# Refining a nanobody against a UspA domain

The target is a UspA domain-containing protein from Bacteriovoracales, and the sequence used may cover only one domain of it. Its binding site is largely helical, with contributions from loops and strands.

Target sequence: MKKIVLFSQLEEESLNQLKKIGTHMNVADFEFHLVHCHKIQVYMNELSLYSYPSEEQFEEMKKATDNILKQFANEMGLKHFHVHSFLDSDPKDRCSTFLEDIDANLCVVATRGKKGLDGVFESSFANHMNKYAPCDVLALRPAK

Starting nanobody (VHH): EVQLVESGGGLVQAGGSLRLSCVASGITLSGRFTAWYRQPPGNERDWVATILGKFTSYADSVKGRFTVSRDNAKNTLYLQMNSLEPEDTATYYCWDLRDDIWGQGTLVTVSS

Co-folded model of the target and the binder:
Amino acid sequence: MKKIVLFSQLEEESLNQLKKIGTHMNVADFEFHLVHCHKIQVYMNELSLYSYPSEEQFEEMKKATDNILKQFANEMGLKHFHVHSFLDSDPKDRCSTFLEDIDANLCVVATRGKKGLDGVFESSFANHMNKYAPCDVLALRPAK
Amino acid sequence: EVQLVESGGGLVQAGGSLRLSCVASGITLSGRFTAWYRQPPGNERDWVATILGKFTSYADSVKGRFTVSRDNAKNTLYLQMNSLEPEDTATYYCWDLRDDIWGQGTLVTVSS
Repeated sequence: MKKIVLFSQLEEESLNQLKKIGTHMNVADFEFHLVHCHKIQVYMNELSLYSYPSEEQFEEMKKATDNILKQFANEMGLKHFHVHSFLDSDPKDRCSTFLEDIDANLCVVATRGKKGLDGVFESSFANHMNKYAPCDVLALRPAK
Repeated sequence: EVQLVESGGGLVQAGGSLRLSCVASGITLSGRFTAWYRQPPGNERDWVATILGKFTSYADSVKGRFTVSRDNAKNTLYLQMNSLEPEDTATYYCWDLRDDIWGQGTLVTVSS
């Protein structure tokens, strides 16, 4: 069964764009992996180097993220899916590594084009996957 | 310029109720992944509840007692806390994933 990875920014607009995958394929024929990667905040104070969140804090964040991704997968009517929440200092690289680890056939990114604090980030993630992903990439654009 | 401001904390007896508010400025909360966390005295921050559009999720320790909601017209996130227990004593923070912004916190003290 072909493996399709859906990369989510956990924003309502980007999730709505990901739903459009059903206009391009029969979702019942594929194994889906819904992925979000949280970024590690690393900083130094006068005494030590430390990171946030801790493993315990991330376990709680992971529960929240996983639950939302499961609700979204069910709303899309996906029949074969897994949800993944990661924590990494370099989310783009971690996501590329994940694609290799599962031998993914396709990854799907939502693009917005809107200017804002994260506007450049969304373009940057899609550009990264188009250039470096070890599989085919489908970029879904905003409706109209 | 982007700011989250919590309010509504205070002293309440066990079994009581309290509603926390988180007012956002510089961003629009509608459609964002936002959450409530709490930090008990001397401990790390723990996740409490999350809202993204119509989806909500709760930590097991608060499920059935707490409700997260959002008023888009007021750009405000709420946490309705019912059946409060002394273990709910903490500073409560709101958080926005997109901008990775925390509020300053509001203290909730639950007395037995």

Residues are numbered sequentially along each chain, not by an antibody scheme. However plausible, all structures and binding effects here are computed predictions, not measurements.

The site mixes nonpolar residues such as L10, L15, I68 and F72 with polar and acidic ones such as E11, E12, Q71 and E75. The nanobody meets it with all three CDR loops and part of its framework. Each round tests one nanobody mutation against the parent sequence, meaning the best design so far.

## Round 1: G31E

Once G31E is made, the binder is predicted to grip the target more loosely than the parent sequence does. G31, in CDR1, forms a hydrogen bond between its backbone and that of target E12. With glutamate there, the complex cannot be modelled reliably. The loop may need glycine's flexibility, and an acid beside E12 may add repulsion. G31 stays.

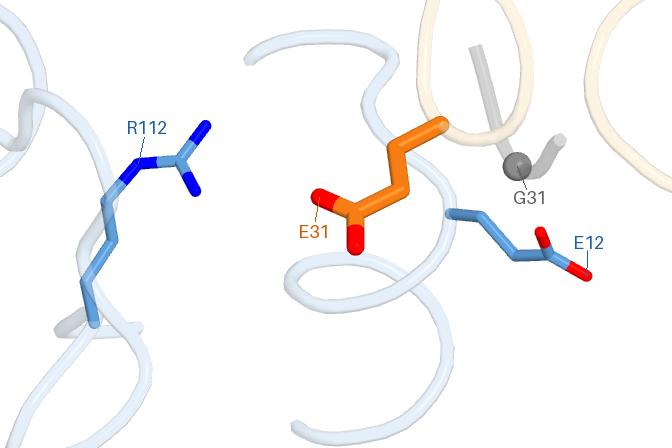
G31E near target E12 and R112, with the old side chain in gray, the new one in orange and target residues in blue. Here and below, any dashes link polar atoms that lie close in one sampled model; only those that persist from model to model count as bonds in the text.

## Round 2: L52I

Predicted binding under L52I is severely impaired. In CDR2, L52 nestles against target L10, E11, E12 and L15, whereas the isoleucine variant finds no convincing position on the target. The two side chains are equal in size and both hydrophobic, so shape is the likely cause: isoleucine branches closer to the backbone. The mutation is discarded.

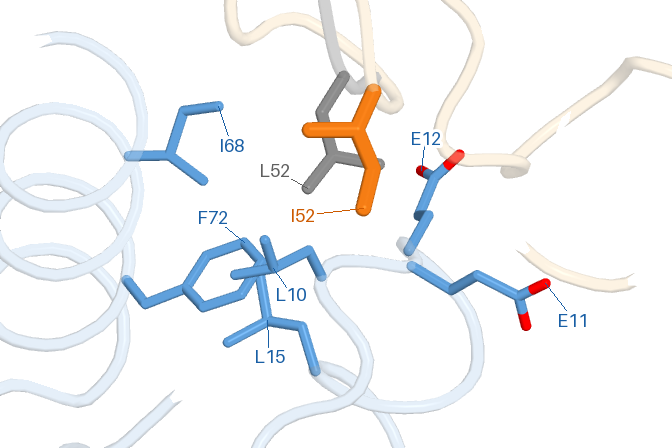
L52I with target L10, E11, E12, L15, I68 and F72.

## Round 3: T56I

Judged against the parent sequence, the T56I variant's modelled hold on the target is much firmer. This CDR2 position hydrogen-bonds to target Q71 through its backbone both before and after, so its own contacts do not explain the gain.

Elsewhere, binder F33 gains contact with target A64 and T65, and binder Y37 takes over from W47 against target E60. Isoleucine may favor a local conformation that seats the nanobody better. T56I enters the parent sequence.

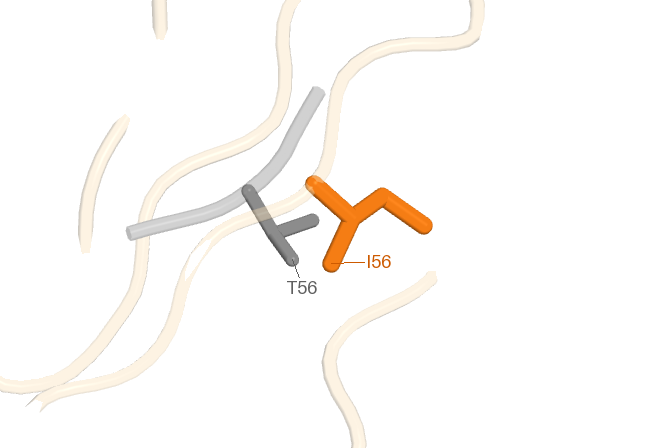
T56I, with no target residue near enough to be drawn.

## Round 4: L52Y

With L52Y, computed binding goes down sharply. Leucine's contacts with target L10, E11, E12 and L15 disappear as the nanobody docks differently. Y52 instead lies against target L106, V137 and L138 and hydrogen-bonds to the V137 backbone. The ring is probably too bulky for the original site, and the new contacts do not compensate. L52 is retained.

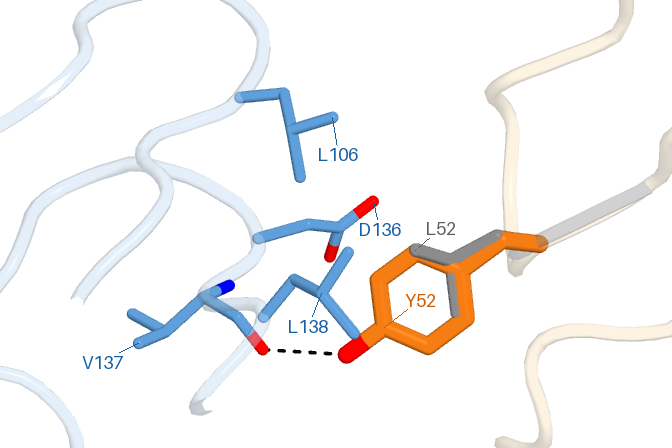
L52Y near target L106, D136, V137 and L138, with the old binder superimposed on the new pose.

## Round 5: F33S

The predicted grip of the F33S variant loosens greatly. In CDR1, F33 spans the space between target loop residue L10 and helical A64, T65 and I68. The serine variant yields no dependable complex, plausibly because so small a side chain leaves this largely nonpolar space unfilled. The parent sequence stands.

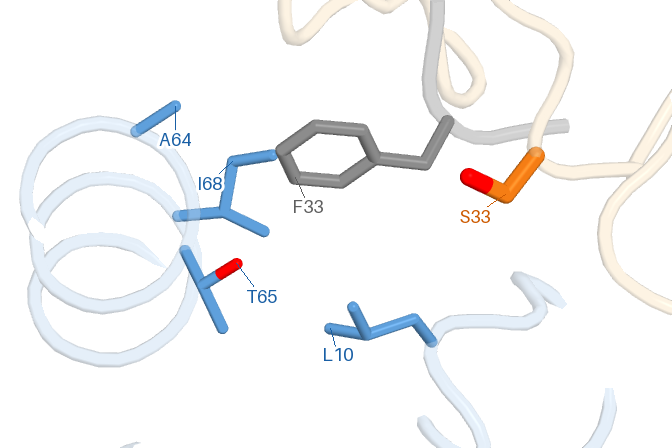
F33S with target L10, A64, T65 and I68.

## Round 6: F33I

Once F33I is made, the binder is expected to hold the target far more loosely than the parent sequence does. Isoleucine is hydrophobic, like the ring that rests on target L10, A64, T65 and I68, yet the variant's placement is uncertain. Together with F33S, this suggests that the reach and flat face of an aromatic ring matter here. The mutation is dropped.

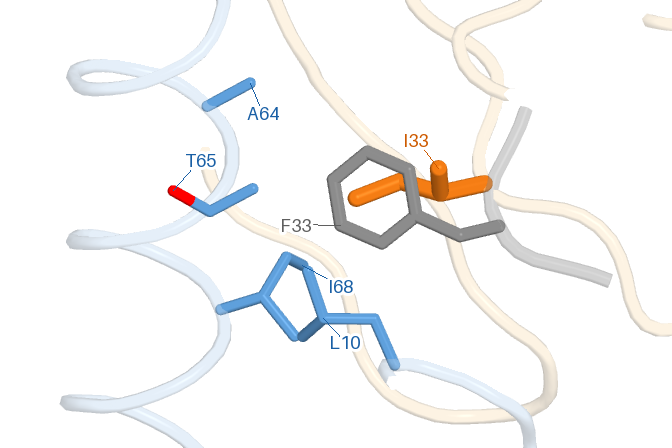
F33I beside target L10, A64, T65 and I68.

## Round 7: R98W

Modelled binding under R98W is strongly impaired. R98, in CDR3, forms a salt bridge with target E11, although it also sits near the positive charge of target R112. Tryptophan removes both effects and lies against target E11, F121 and E122, while binder F55 loses contact with target L15. The salt bridge appears to be worth more than the added packing, and R98 stays.

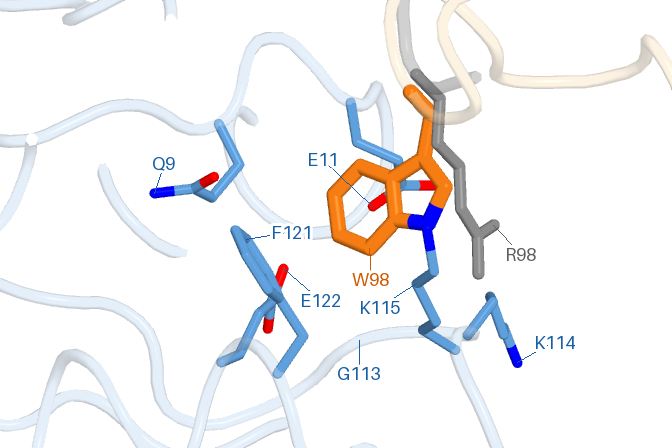
R98W among target residues including E11, F121 and E122.

## Round 8: F55V

Compared with the parent sequence, the F55V variant has a far looser predicted hold. The ring of F55, in CDR2, covers target L15, Q71, F72 and E75. With valine, no reliable arrangement of the two proteins emerges. A short, branched side chain probably cannot span this broad helical surface. F55 is kept.

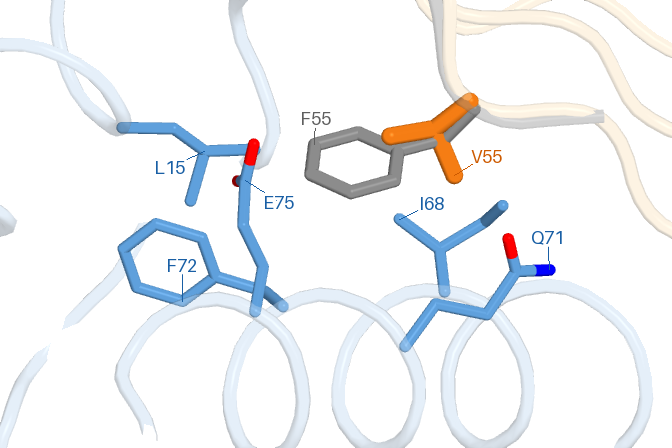
F55V superimposed on the earlier design's pose, with target L15, I68, Q71, F72 and E75.

## Round 9: L52Q

With L52Q, predicted binding falls steeply. Leucine's fit against target L10, E11, E12 and L15 gives way to a complex too uncertain to interpret. Despite the nearby glutamates, this spot seems to call for a nonpolar side chain, since burying an amide without suitable hydrogen-bond partners is costly. The parent sequence is unchanged.

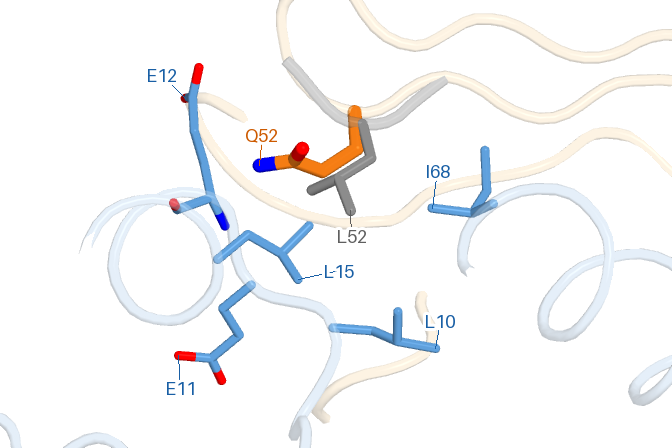
L52Q superimposed on the earlier design's pose, with target L10, E11, E12, L15 and I68.

## Round 10: S57T

The modelled grip of the S57T variant loosens. S57, in CDR2, touches and hydrogen-bonds to target N67. Threonine keeps these interactions and also reaches target A64 and I68, while binder W47 regains packing against target E60.

However, binder F33 loses contact with target A64, T65 and I68. The extra methyl group may crowd the ring off the helix, making a local gain a net loss. S57 remains.

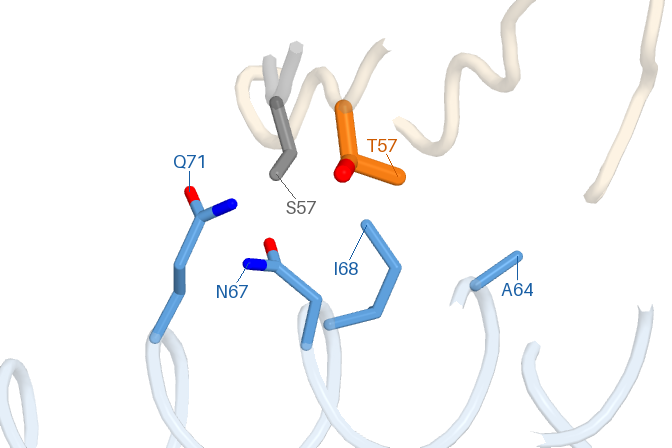
S57T with target A64, N67, I68 and Q71.

## Round 11: L97F

Once L97F is made, the binder is predicted to grip far more weakly than the parent sequence does. L97, in CDR3, sits against target L10 and H36. The phenylalanine variant has no well-defined binding mode, perhaps because a wide, rigid ring cannot adapt to that space. The mutation is not carried forward.

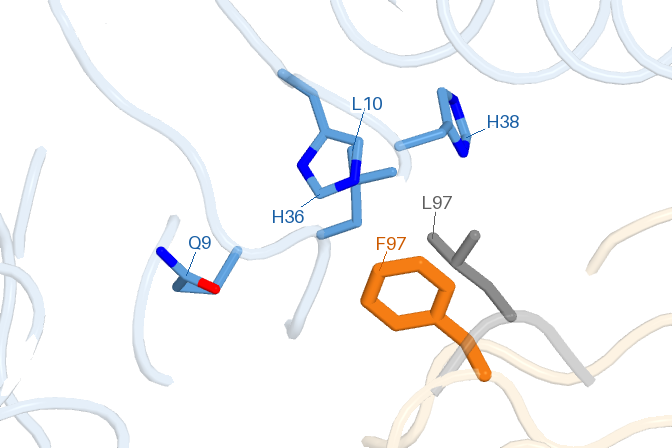
L97F with target Q9, L10, H36 and H38.

## Round 12: I56F

Computed binding under I56F is greatly impaired. I56 meets target Q71 through a backbone hydrogen bond, which phenylalanine could in principle also make, yet the variant cannot be placed reliably. The contacts leave this unexplained. Threonine and isoleucine are both compact and β-branched, so that shape may help support CDR2. I56 is retained.

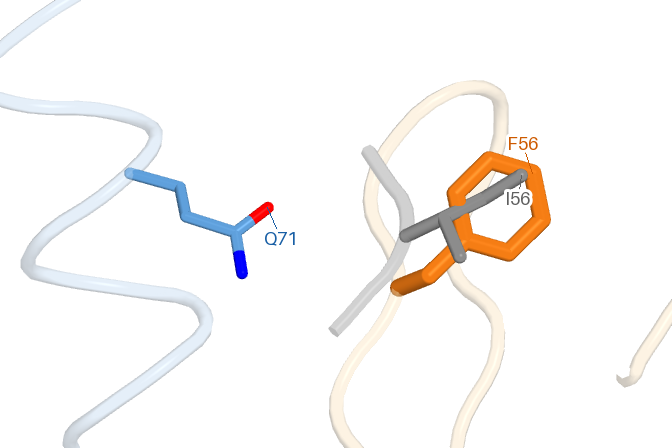
I56F beside target Q71.

## Round 13: R98D

Judged against the parent sequence, the R98D variant's predicted hold is much looser. Reversing the charge could relieve repulsion from target R112, but it also replaces the salt-bridge partner of target E11 with another acid. No trustworthy complex results. As with R98W, losing the pairing with E11 is the likely cost, and arginine stays.

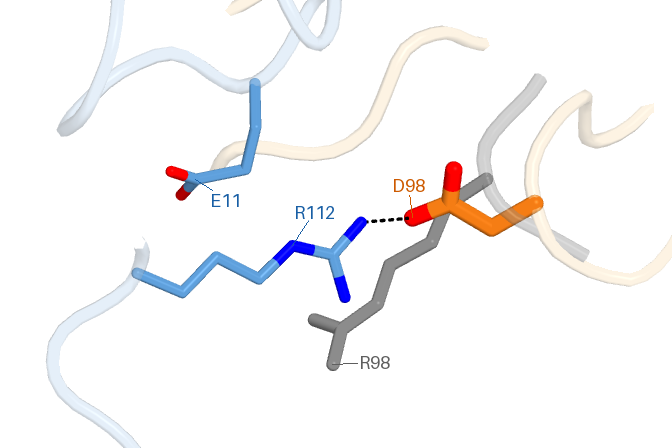
R98D with target E11 and R112.

## Round 14: G31A

With G31A, expected binding drops sharply. Alanine adds only a methyl group where the binder's backbone hydrogen-bonds to that of target E12, yet the docking becomes uncertain. Because both alanine and glutamate do poorly, charge cannot be the whole explanation. Tight space or a backbone conformation suited to glycine would account for both. G31 is kept.

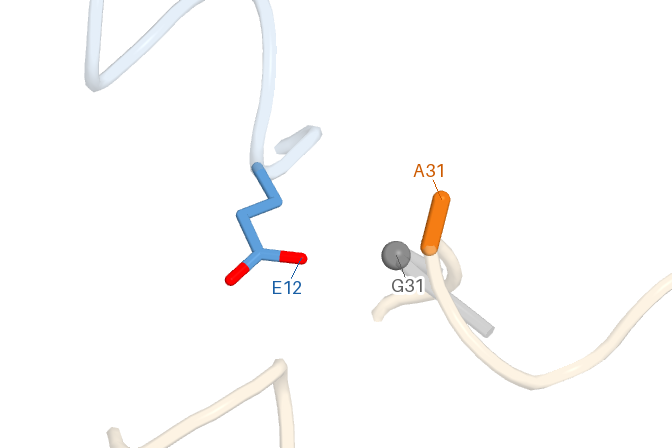
G31A superimposed on the earlier design's pose, next to target E12.

## Round 15: F33Y

The predicted grip of the F33Y variant tightens greatly. Phenylalanine rests on target L10, A64, T65 and I68. Tyrosine keeps the packing with L10 and I68 and forms hydrogen bonds to both the backbone and side chain of T65. It plausibly succeeds by preserving the ring that serine and isoleucine lack while adding a hydroxyl within reach of polar partners.

Binder K54 also gains packing against target E75. Target E60 loses its contact with binder Y37, its hydrogen bond to the W47 backbone and its unfavorable closeness to binder D46. F33Y joins T56I in the parent sequence.

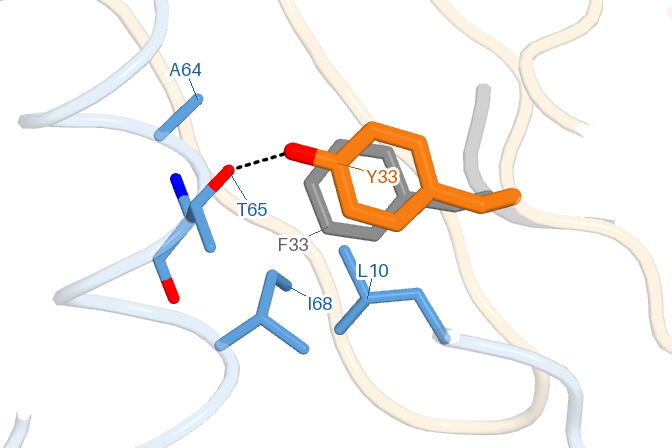
F33Y with target L10, A64, T65 and I68.

## Round 16: F55L

Once F55L is made, the binder is expected to grip far more loosely than the parent sequence does. F55 now covers target L15, I68, Q71, F72 and E75, of which leucine reaches only I68 and F72. Among other shifts, binder Y33 loses its hydrogen bond to the target T65 side chain, and binder K54 its packing against target E75. As with valine, hydrophobicity seems unable to replace the ring's breadth. F55 stays.

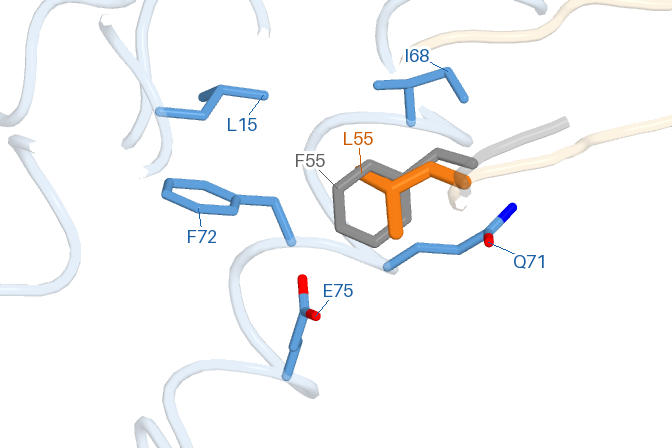
F55L with target L15, I68, Q71, F72 and E75.

## Round 17: L97K

Predicted binding under L97K is improved. In the current parent sequence, L97 touches only target L10. Lysine keeps that contact, extends to target H36 and H38, and hydrogen-bonds to H36. Its slim, flexible chain probably fits where phenylalanine does not, bringing a polar tip to the histidines.

Meanwhile, the binder's W47 backbone regains its hydrogen bond to target E60, although binder D46 again approaches that like charge and binder Y33 loses contact with target I68. L97K is adopted.

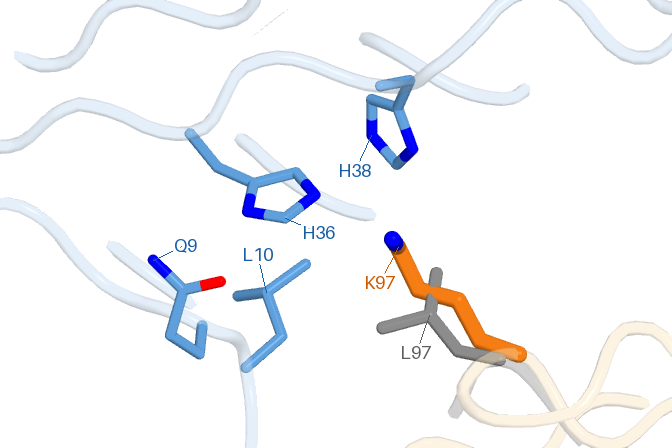
L97K with target Q9, L10, H36 and H38.

## The resulting design

The best design carries F33Y, T56I and L97K. It is predicted to bind far better than the starting nanobody, and its interface is modelled with confidence.

Final sequence: EVQLVESGGGLVQAGGSLRLSCVASGITLSGRYTAWYRQPPGNERDWVATILGKFISYADSVKGRFTVSRDNAKNTLYLQMNSLEPEDTATYYCWDKRDDIWGQGTLVTVSS

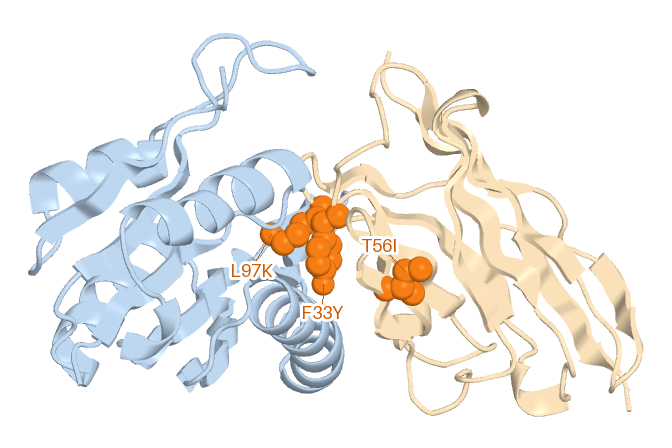
The whole final complex, with the target in pale blue, the binder in pale orange and side chains that differ from the start as orange spheres.

## What this target wants from a binder

The predictions favor a closely fitted core over target L10, L15, I68 and F72. On the binder, this means leucine at 52, phenylalanine at 55 and an aromatic ring at 33, preferably tyrosine for its hydrogen bonds to target T65.

Around that core, they favor arginine at binder position 98 to pair with target E11, and lysine at 97 to reach target H36 and H38. Binder positions that interact through the backbone are selective too: glycine is preferred at 31, opposite target E12, and isoleucine at 56, opposite target Q71.

The same predictions argue against adding a side chain at binder position 31, removing the rings at 33 and 55, or introducing rings at 52, 56, 97 and 98. They also disfavor a polar amide at 52 and an acid at 98. Even the conservative mutations L52I and S57T weaken modelled binding, so side-chain shape deserves as much attention here as chemical class.